# A nanobody against a hydrogenase maturation protease

Target, a hydrogenase maturation protease from Nitriliruptor sp.: MTTLVLGVGHPDRGDDAAGAMVARALEDTEGVVVRIVSGDPSSILTDPLWDSAERVVLIDTVHTGRRPGTVHRWSGQRLLEHLPATGGGTHDLGVATTLHLAAALDRLPDDLTIIGIEGVCFEVGHPPCRPVRHAAAMVAAALAREIGDPEPDDVLQVAIRIVDLEVGVDSEERGDVRLGES

Starting nanobody: EVQLVESGGGLVQPGGSLRLSCAASGFTFRYYGMAWFRQAPGKEREGVSGINTQFGITYYADSVKGRFTISSDNAKNTVYLQMNSLRPEDTAVYYCARSEVWFGDWDDPDYIDYWGKGTLVTVSS

Co-folded model of the target and the binder:
Amino acid sequence: MTTLVLGVGHPDRGDDAAGAMVARALEDTEGVVVRIVSGDPSSILTDPLWDSAERVVLIDTVHTGRRPGTVHRWSGQRLLEHLPATGGGTHDLGVATTLHLAAALDRLPDDLTIIGIEGVCFEVGHPPCRPVRHAAAMVAAALAREIGDPEPDDVLQVAIRIVDLEVGVDSEERGDVRLGES
Amino acid sequence: EVQLVESGGGLVQPGGSLRLSCAASGFTFRYYGMAWFRQAPGKEREGVSGINTQFGITYYADSVKGRFTISSDNAKNTVYLQMNSLRPEDTAVYYCARSEVWFGDWDDPDYIDYWGKGTLVTVSS
């Protein structure tokens, strides 16, 4: 079973990096192909895996006025009900448009999951804010379990990798930057 | 079709206990947040407790912390609410709810896409 994981957002723009962080955490998972989409979202329609993967999971940052770090999970059909073609948030207008276009072309994947992480901080050169980092870790761990059916310790290691990527050189020490404990 | 069927409501004296159950079907249980809401006469529906079924992370309204415990049995697709030390102000219709919020902000009714029919809890001497 091939799962296409699309991390949407610019890795260097604060909370906009959340999708890329999740996708990168999953790149070693069996059956997963990862793509990072930081430019024009319509480029996902040119990837052959969009049409051929058995499951597609798209992770993006949204700003709908909810508490930062809140995670939405929609099927592709439910998303079209919640996000108009011109987009609802300030940083993901092209994703909604691209999904509506795919639907109009009868190219929406049968098994499509959209995960939206509420963001608030988009400053260039800064890591995502802590609630968003925690949400990304939880999403990555949940998807690793869902896709790969891994051992419990492997799920925890996926979450730790996200914390380590955001903290940098102190990743081995488990200092002041931590994922929520299960 | 999605179904949420509550049970376990009833009449109980102050200080008593009840356990509510919500049997869920028609969807992949671990992909959604589950919550209990309640509505007292003349009041708006309010969040009581929520659970992330993937990792068992629980959330509580301040008014019920320490008295109520939410849990799930993922093998049975069932959510429970153990209600202890019940008070007259806990009297309400209790609704099981499925949330499209997977993690986090659990108590916004605007993100509830399916509601159960409710079960009445009456706390009275």
């Amino acid at each position: 079973m091939t799962t296409l994981v699309l991390g949407v957002g610019h890795p260097d723009r604060g909370d906009d990096a959340a999708g890329a962080m999740v996708a990168r955490a999953l790149e070693d998972t069996e059956g997963v192909v990862v793509r990072i989409v930081s430019g024009d979202p319509s480029s996902i329609l040119t990837d052959p895996l969009w049409d051929s993967a058995e499951r597609v999971v798209l992770i993006d940052t949204v700003h709908t006025g909810r508490r930062p770090g809140t995670v939405h999970r929609w099927s592709g059909q439910r998303l079209l009900e919640h996000l108009p073609a011109t987009g609802g948030g300030t940083h993901d207008l092209g994703v909604a448009t691209t999904l509506h276009l795919a639907a109009a072309l009868d190219r929406l994947p049968d098994d499509l999951t959209i995960i939206g992480i509420e963001g608030v901080c988009f400053e260039v050169g800064h890591p995502p804010c802590r609630p968003v980092r925690h949400a990304a870790a939880m999403v990555a761990a949940a998807l690793a379990r869902e896709i790969g059916d891994p051992e419990p310790d492997d799920v925890l290691q996926v979450a730790i990798r996200i914390v380590d990527l955001e903290v940098g050189v102190d990743s081995e020490e488990r200092g002041d930057v931590r994922l929520g404990e299960s | 079709e999605v179904q949420l069927v509550e049970s376990g409501g009833g009449l109980v004296q102050p200080g008593g206990s009840l356990r509510l159950s919500c049997a869920a079907s028609g969807f992949t249980f671990r992909y959604y947040g589950m919550a209990w809401f309640r509505q007292a006469p003349g009041k708006e529906r309010e969040g009581v407790s929520g659970i992330n079924t993937q990792f068992g992370i629980t959330y509580y309204a301040d008014s019920v912390k320490g008295r109520f415990t939410i849990s799930s049995d993922n093998a049975k697709n069932t959510v429970y609410l153990q209600m202890n030390s019940l008070r007259p102000e806990d009297t309400a219709v209790y609704y099981c709810a499925r949330s499209e919020v997977w993690f986090g902000d659990w108590d916004d009714p605007d993100y509830i896409d399916y509601w159960g029919k409710g079960t009445l809890v009456t706390v009275s001497s």

The site comprised a target strand running from Gly69 to Trp74, a helix carrying Met138 to Glu146, and loops bearing Arg66, Arg67 and Arg78. The nanobody's CDR3 paired with the strand, CDR2 lay against the helix, and CDR1 touched both. Residues are numbered sequentially along each chain, not by an antibody scheme, and every mutation was in the nanobody. All structures and all effects of mutations were computed by prediction, not measured.

## CDR3 and the target's arginines

Round 1 put asparagine in place of Glu100 and aspartate in place of Tyr111, and predicted affinity rose. Asn100 kept the backbone hydrogen bond to target Arg73 and the packing on Trp74, but lost glutamate's hydrogen bonds to Trp74 and His82 and its salt bridge to Arg78. Tyr111 had rested on the target's Arg66 and His72, whereas Asp111 formed a salt bridge with Arg66. That charge pairing may have helped, though neither mutation was tested alone. This design became the current lead.

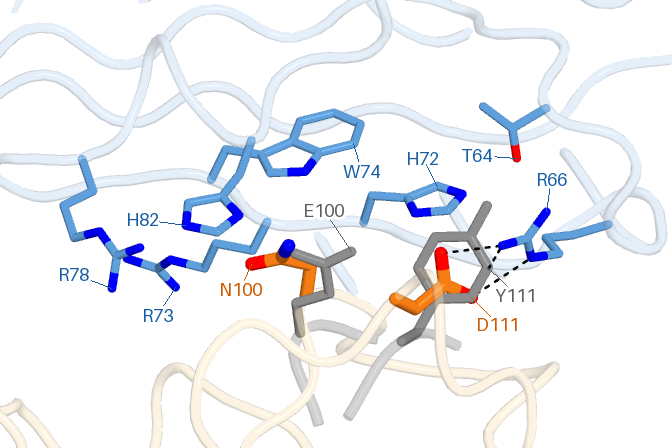
Asparagine in place of Glu100 and aspartate in place of Tyr111 near target Arg66, Arg73, Trp74 and Arg78, with old side chains gray, new ones orange and target residues blue. The close-ups each come from a single predicted structure, whose polar contacts are dashed; the description keeps to bonds found in a majority of the models.

Round 2, with aspartate in place of Asn100 and glycine in place of Asp105, scored far below the current lead. Asp100 no longer packed on target Trp74. Asp105 had lain against the target's Arg66, Arg67 and Thr70, with hydrogen bonds to the latter two and a salt bridge to Arg67. Glycine made no lasting contact, a plausible source of the loss.

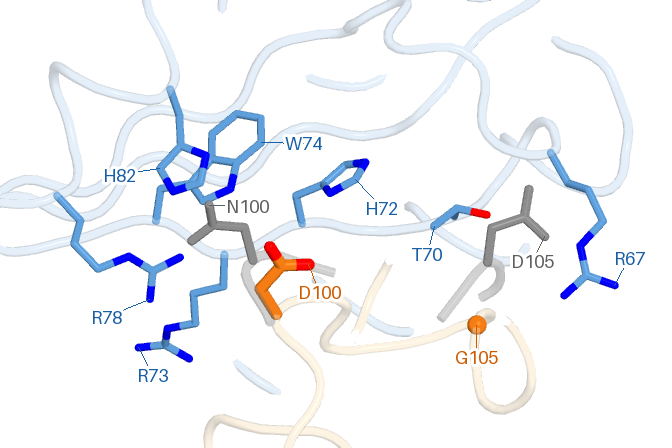
Aspartate in place of Asn100 and glycine in place of Asp105, with target Arg67, Thr70, Arg73 and Trp74.

## The helix and the neighboring strand

In round 3, leucine in place of Phe55 left predicted affinity about the same. Leucine covered the target's Met138 and Ala142, as phenylalanine had, and also reached Ala141. This nonpolar patch apparently did not require a ring. The current lead was retained.

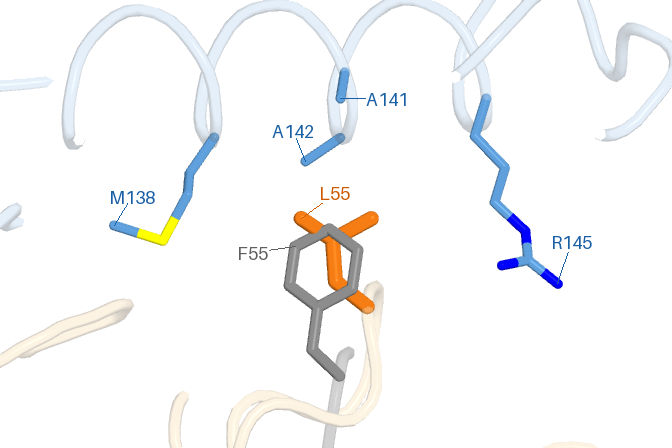
Leucine in place of Phe55, beside target Met138, Ala141 and Ala142.

Round 4 introduced isoleucine in place of Trp102 and was predicted to bind better. Isoleucine gave up contact with target Ala142 but preserved the backbone bond to Val71 and the packing on Val71 and Arg73. Its β-branched side chain favors extended backbones and may have suited the strand pairing. The mutation was carried forward.

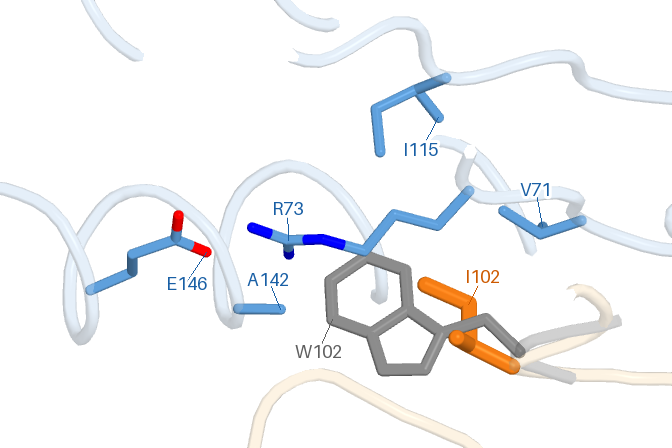
Isoleucine in place of Trp102, with target Val71, Arg73 and Ala142.

## Tyr31 and the CDR3 loop

Round 5 combined leucine in place of Tyr31 with tyrosine in place of Asp111, for a large predicted loss. Leucine touched the same target residues as Tyr31, Arg73 and Glu146. Tyr111 traded the salt bridge with target Arg66 for its original packing on Arg66 and His72. This was consistent with a preference for acid at 111, although Leu31 could also have been responsible.

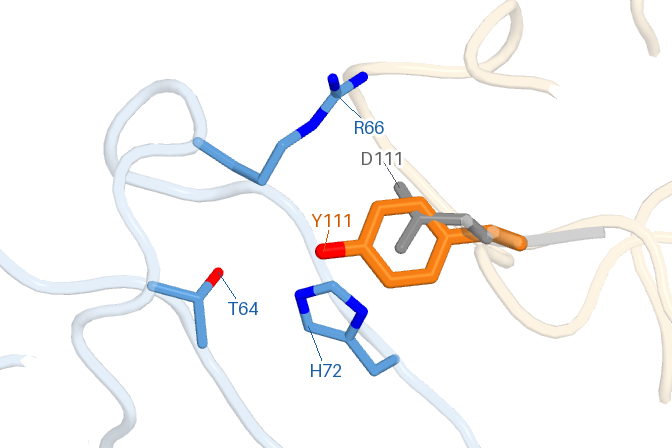
Tyrosine in place of Asp111, near target Arg66 and His72.

In round 6, threonine in place of Val101 was predicted to be very harmful. Valine had packed against target Thr70, while threonine hydrogen-bonded to His72 instead. The two side chains are similar in shape, so the nonpolar contact seemed to be worth more than the new bond.

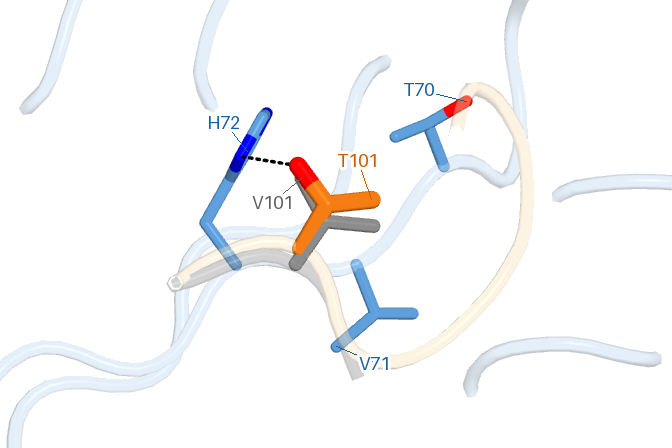
Threonine in place of Val101, with target Thr70 and His72.

Round 7 placed lysine at Tyr31 and serine at Asp113, and predicted affinity fell. Lys31 gained a salt bridge with target Glu146 but brought its positive charge close to Arg73, which may have offset the benefit. Position 113 exchanged packing on target His82 for a backbone hydrogen bond to Arg78.

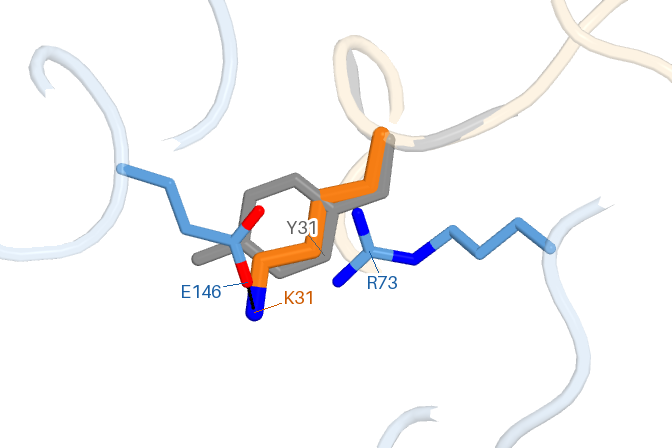
Lysine in place of Tyr31, with target Arg73 and Glu146.

With lysine in place of Val101, round 8 scored far below the current lead. The nanobody could not be placed reliably, so no new contacts could be read. As with threonine, a polar group apparently served poorly where valine had met target Thr70.

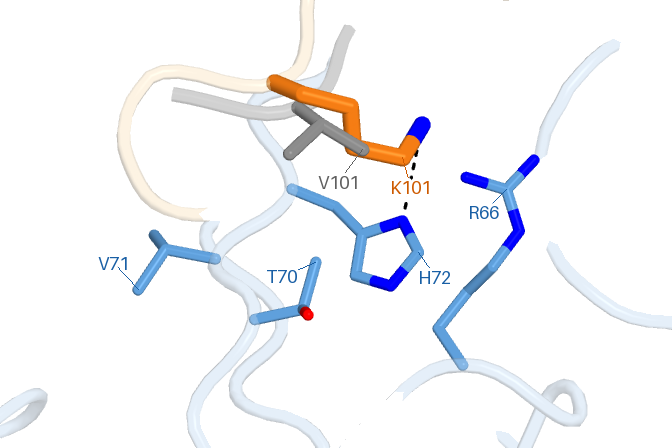
Lysine in place of Val101, near target Arg66, Thr70 and His72.

Round 9 tested isoleucine in place of Tyr59 and valine in place of Phe103, and predicted affinity fell sharply. Neither residue at 59, in CDR2, touched the target consistently. Val103 retained phenylalanine's backbone bond to target Val71 and its packing on Val71 and Met138. The nanobody's Phe55 lost contact with target Ala141, but the contacts did little to explain so large a drop.

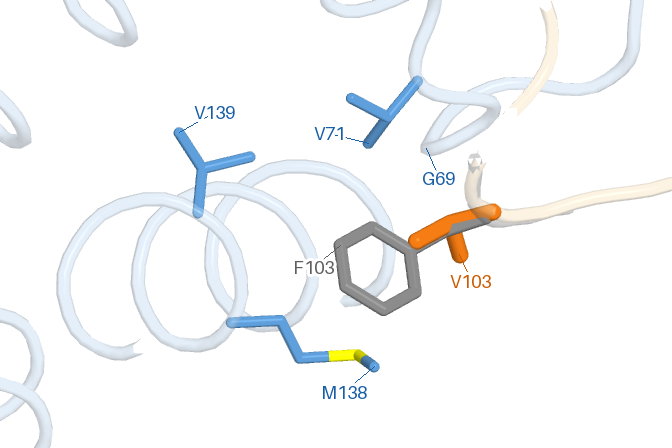
Valine in place of Phe103, with target Val71, Met138 and Val139.

Round 10, with tryptophan in place of Tyr31 and leucine in place of Asp105, was predicted to bind much worse. No dependable binding arrangement emerged. Leucine could not reproduce aspartate's salt bridge to target Arg67, and tryptophan may have been too bulky beside Arg73 and Glu146, but the effects could not be separated.

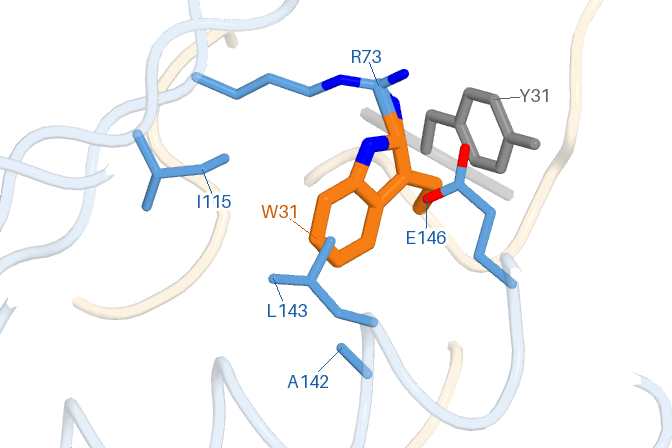
Tryptophan in place of Tyr31, near target Arg73 and Glu146.

## Around Arg73 and the helix face

Round 11 brought tryptophan in place of Tyr32 and leucine in place of Phe55, giving a predicted gain. Tyr32 had hydrogen-bonded to target Ser75, whereas Trp32 lay against Arg73, whose flat, charged group suits an aromatic partner. Leu55 kept the same helix contacts. Elsewhere, the nanobody's Arg30 bonded to the backbone of target Arg145, Ile57 reached Met138, and Phe103 reached Val139. Leu55 alone had been neutral in an earlier lead, which pointed toward Trp32 as the likelier contributor. Both mutations entered the current lead.

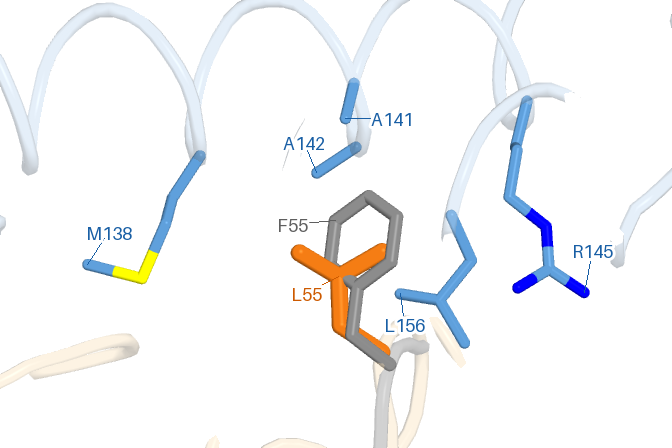
Leucine in place of Phe55 beside target Met138, Ala141 and Ala142, with the old nanobody laid onto the new pose.

In round 12, serine in place of Ile102 produced a large predicted loss. Serine held on to target Val71 but lost the packing on Arg73. The nanobody shifted, with Leu55 leaving target Ala142 and Phe103 leaving Val139. Since both tryptophan and isoleucine had reached Arg73, serine was probably too small and polar.

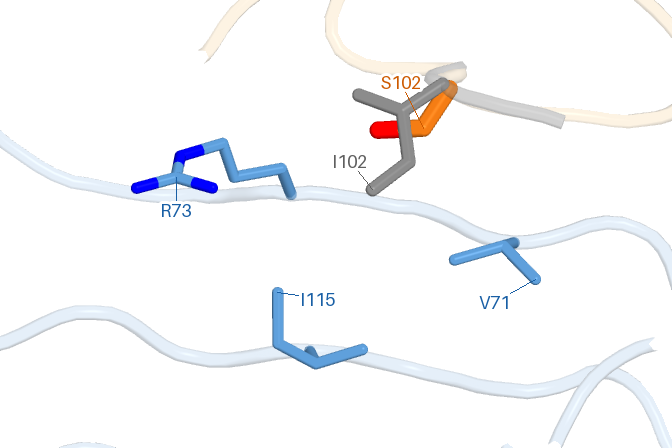
Serine in place of Ile102, with target Val71 and Arg73.

Round 13 used phenylalanine in place of Gln54, and predicted affinity dropped steeply. The ring still lay on the target's Ala142 and Arg145, and the backbone bond to Arg145 survived, but glutamine's hydrogen bond to the Ala142 backbone was gone. The nanobody moved, and Leu55 lost target Ala141 and Ala142. The amide may have helped hold CDR2 on the helix.

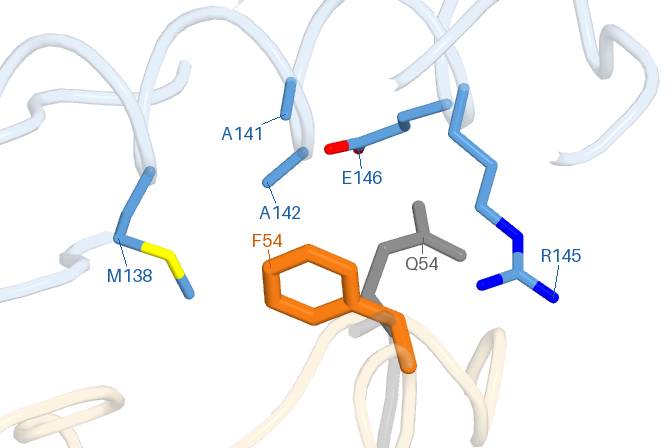
Phenylalanine in place of Gln54, beside target Ala142 and Arg145.

## The strand pairing and its surroundings

In round 14, valine in place of Phe103 with glutamate in place of Asp107 was predicted to be harmless. Val103 lost target Val139 but kept Val71 and Met138, and neither acid at 107 made a persistent contact. This tolerance cast suspicion on Ile59 in round 9, although the surrounding sequence differed. The current lead stayed unchanged.

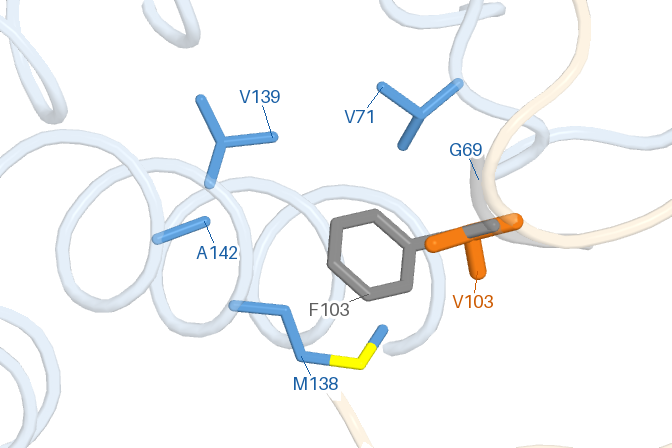
Valine in place of Phe103, near target Val71, Met138 and Val139.

Round 15, with phenylalanine in place of Tyr59, scored below the current lead. Neither ring steadily touched the target, yet the nanobody's Arg30 lost its bond to target Arg145 and Phe103 lost Val139. The tyrosine hydroxyl may have supported the nanobody's own structure, but direct contacts offered no explanation.

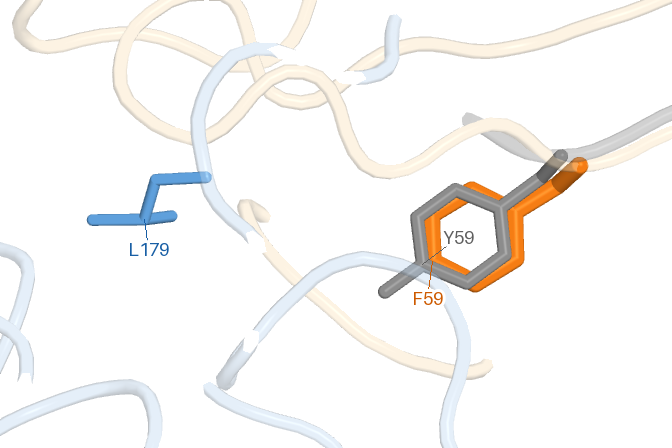
Phenylalanine in place of Tyr59, with target Leu179.

Round 16 paired threonine in place of Tyr31 with tyrosine in place of Asp105 and was predicted to bind far worse. Thr31 still touched the target's Arg73 and Glu146 and added a backbone bond to Arg73, but the neighboring Trp32 lost that arginine. Tyr105 merely rested on target Arg67, without aspartate's salt bridge or hydrogen bonds. Either change could have contributed.

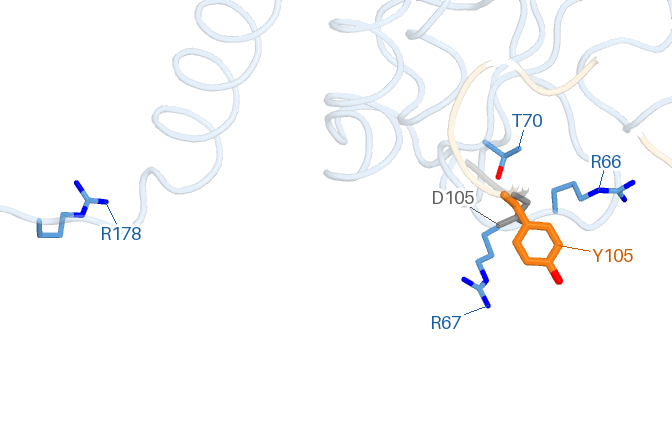
Tyrosine in place of Asp105, near target Arg66, Arg67 and Thr70.

## What the target favored

The best design came from round 11 and was predicted to bind far better than the start, with a confidently modelled interface. It carried the mutations Trp32, Leu55, Asn100, Ile102 and Asp111.

Final nanobody: EVQLVESGGGLVQPGGSLRLSCAASGFTFRYWGMAWFRQAPGKEREGVSGINTQLGITYYADSVKGRFTISSDNAKNTVYLQMNSLRPEDTAVYYCARSNVIFGDWDDPDDIDYWGKGTLVTVSS

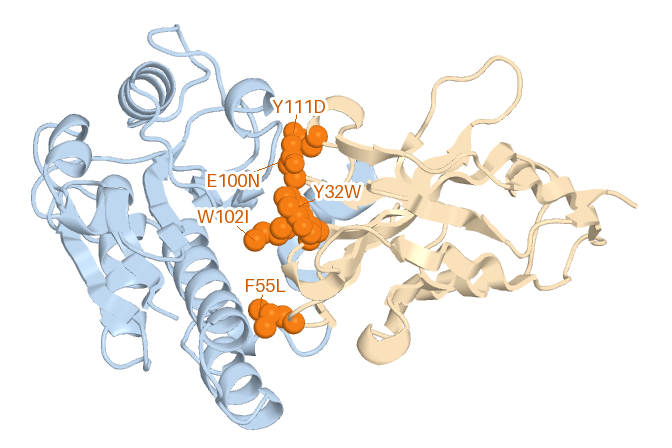
The final complex, with the target pale blue, the nanobody pale orange and the side chains that differ from the start as orange spheres.

The predictions favored a CDR3 whose backbone paired with target Val71 and Arg73 through positions 100, 102 and 103. Its side chains were best as valine at 101, isoleucine at 102 and a nonpolar residue at 103, where valine could be tolerated. Aspartates at nanobody positions 105, 108 and 111 complemented target Arg66 and Arg67. On the helix, the predictions favored hydrogen bonding from the nanobody's Gln54 and accepted leucine or phenylalanine at 55. Aromatic residues at 31 and 32 accompanied the best result, both lying against target Arg73.

The clearest changes to avoid were polar residues at 101, serine at 102, phenylalanine at 54 and loss of Tyr59, despite its lack of steady contact. Every design that replaced Tyr31 or Asp105 was also predicted to bind worse, though always alongside a second mutation.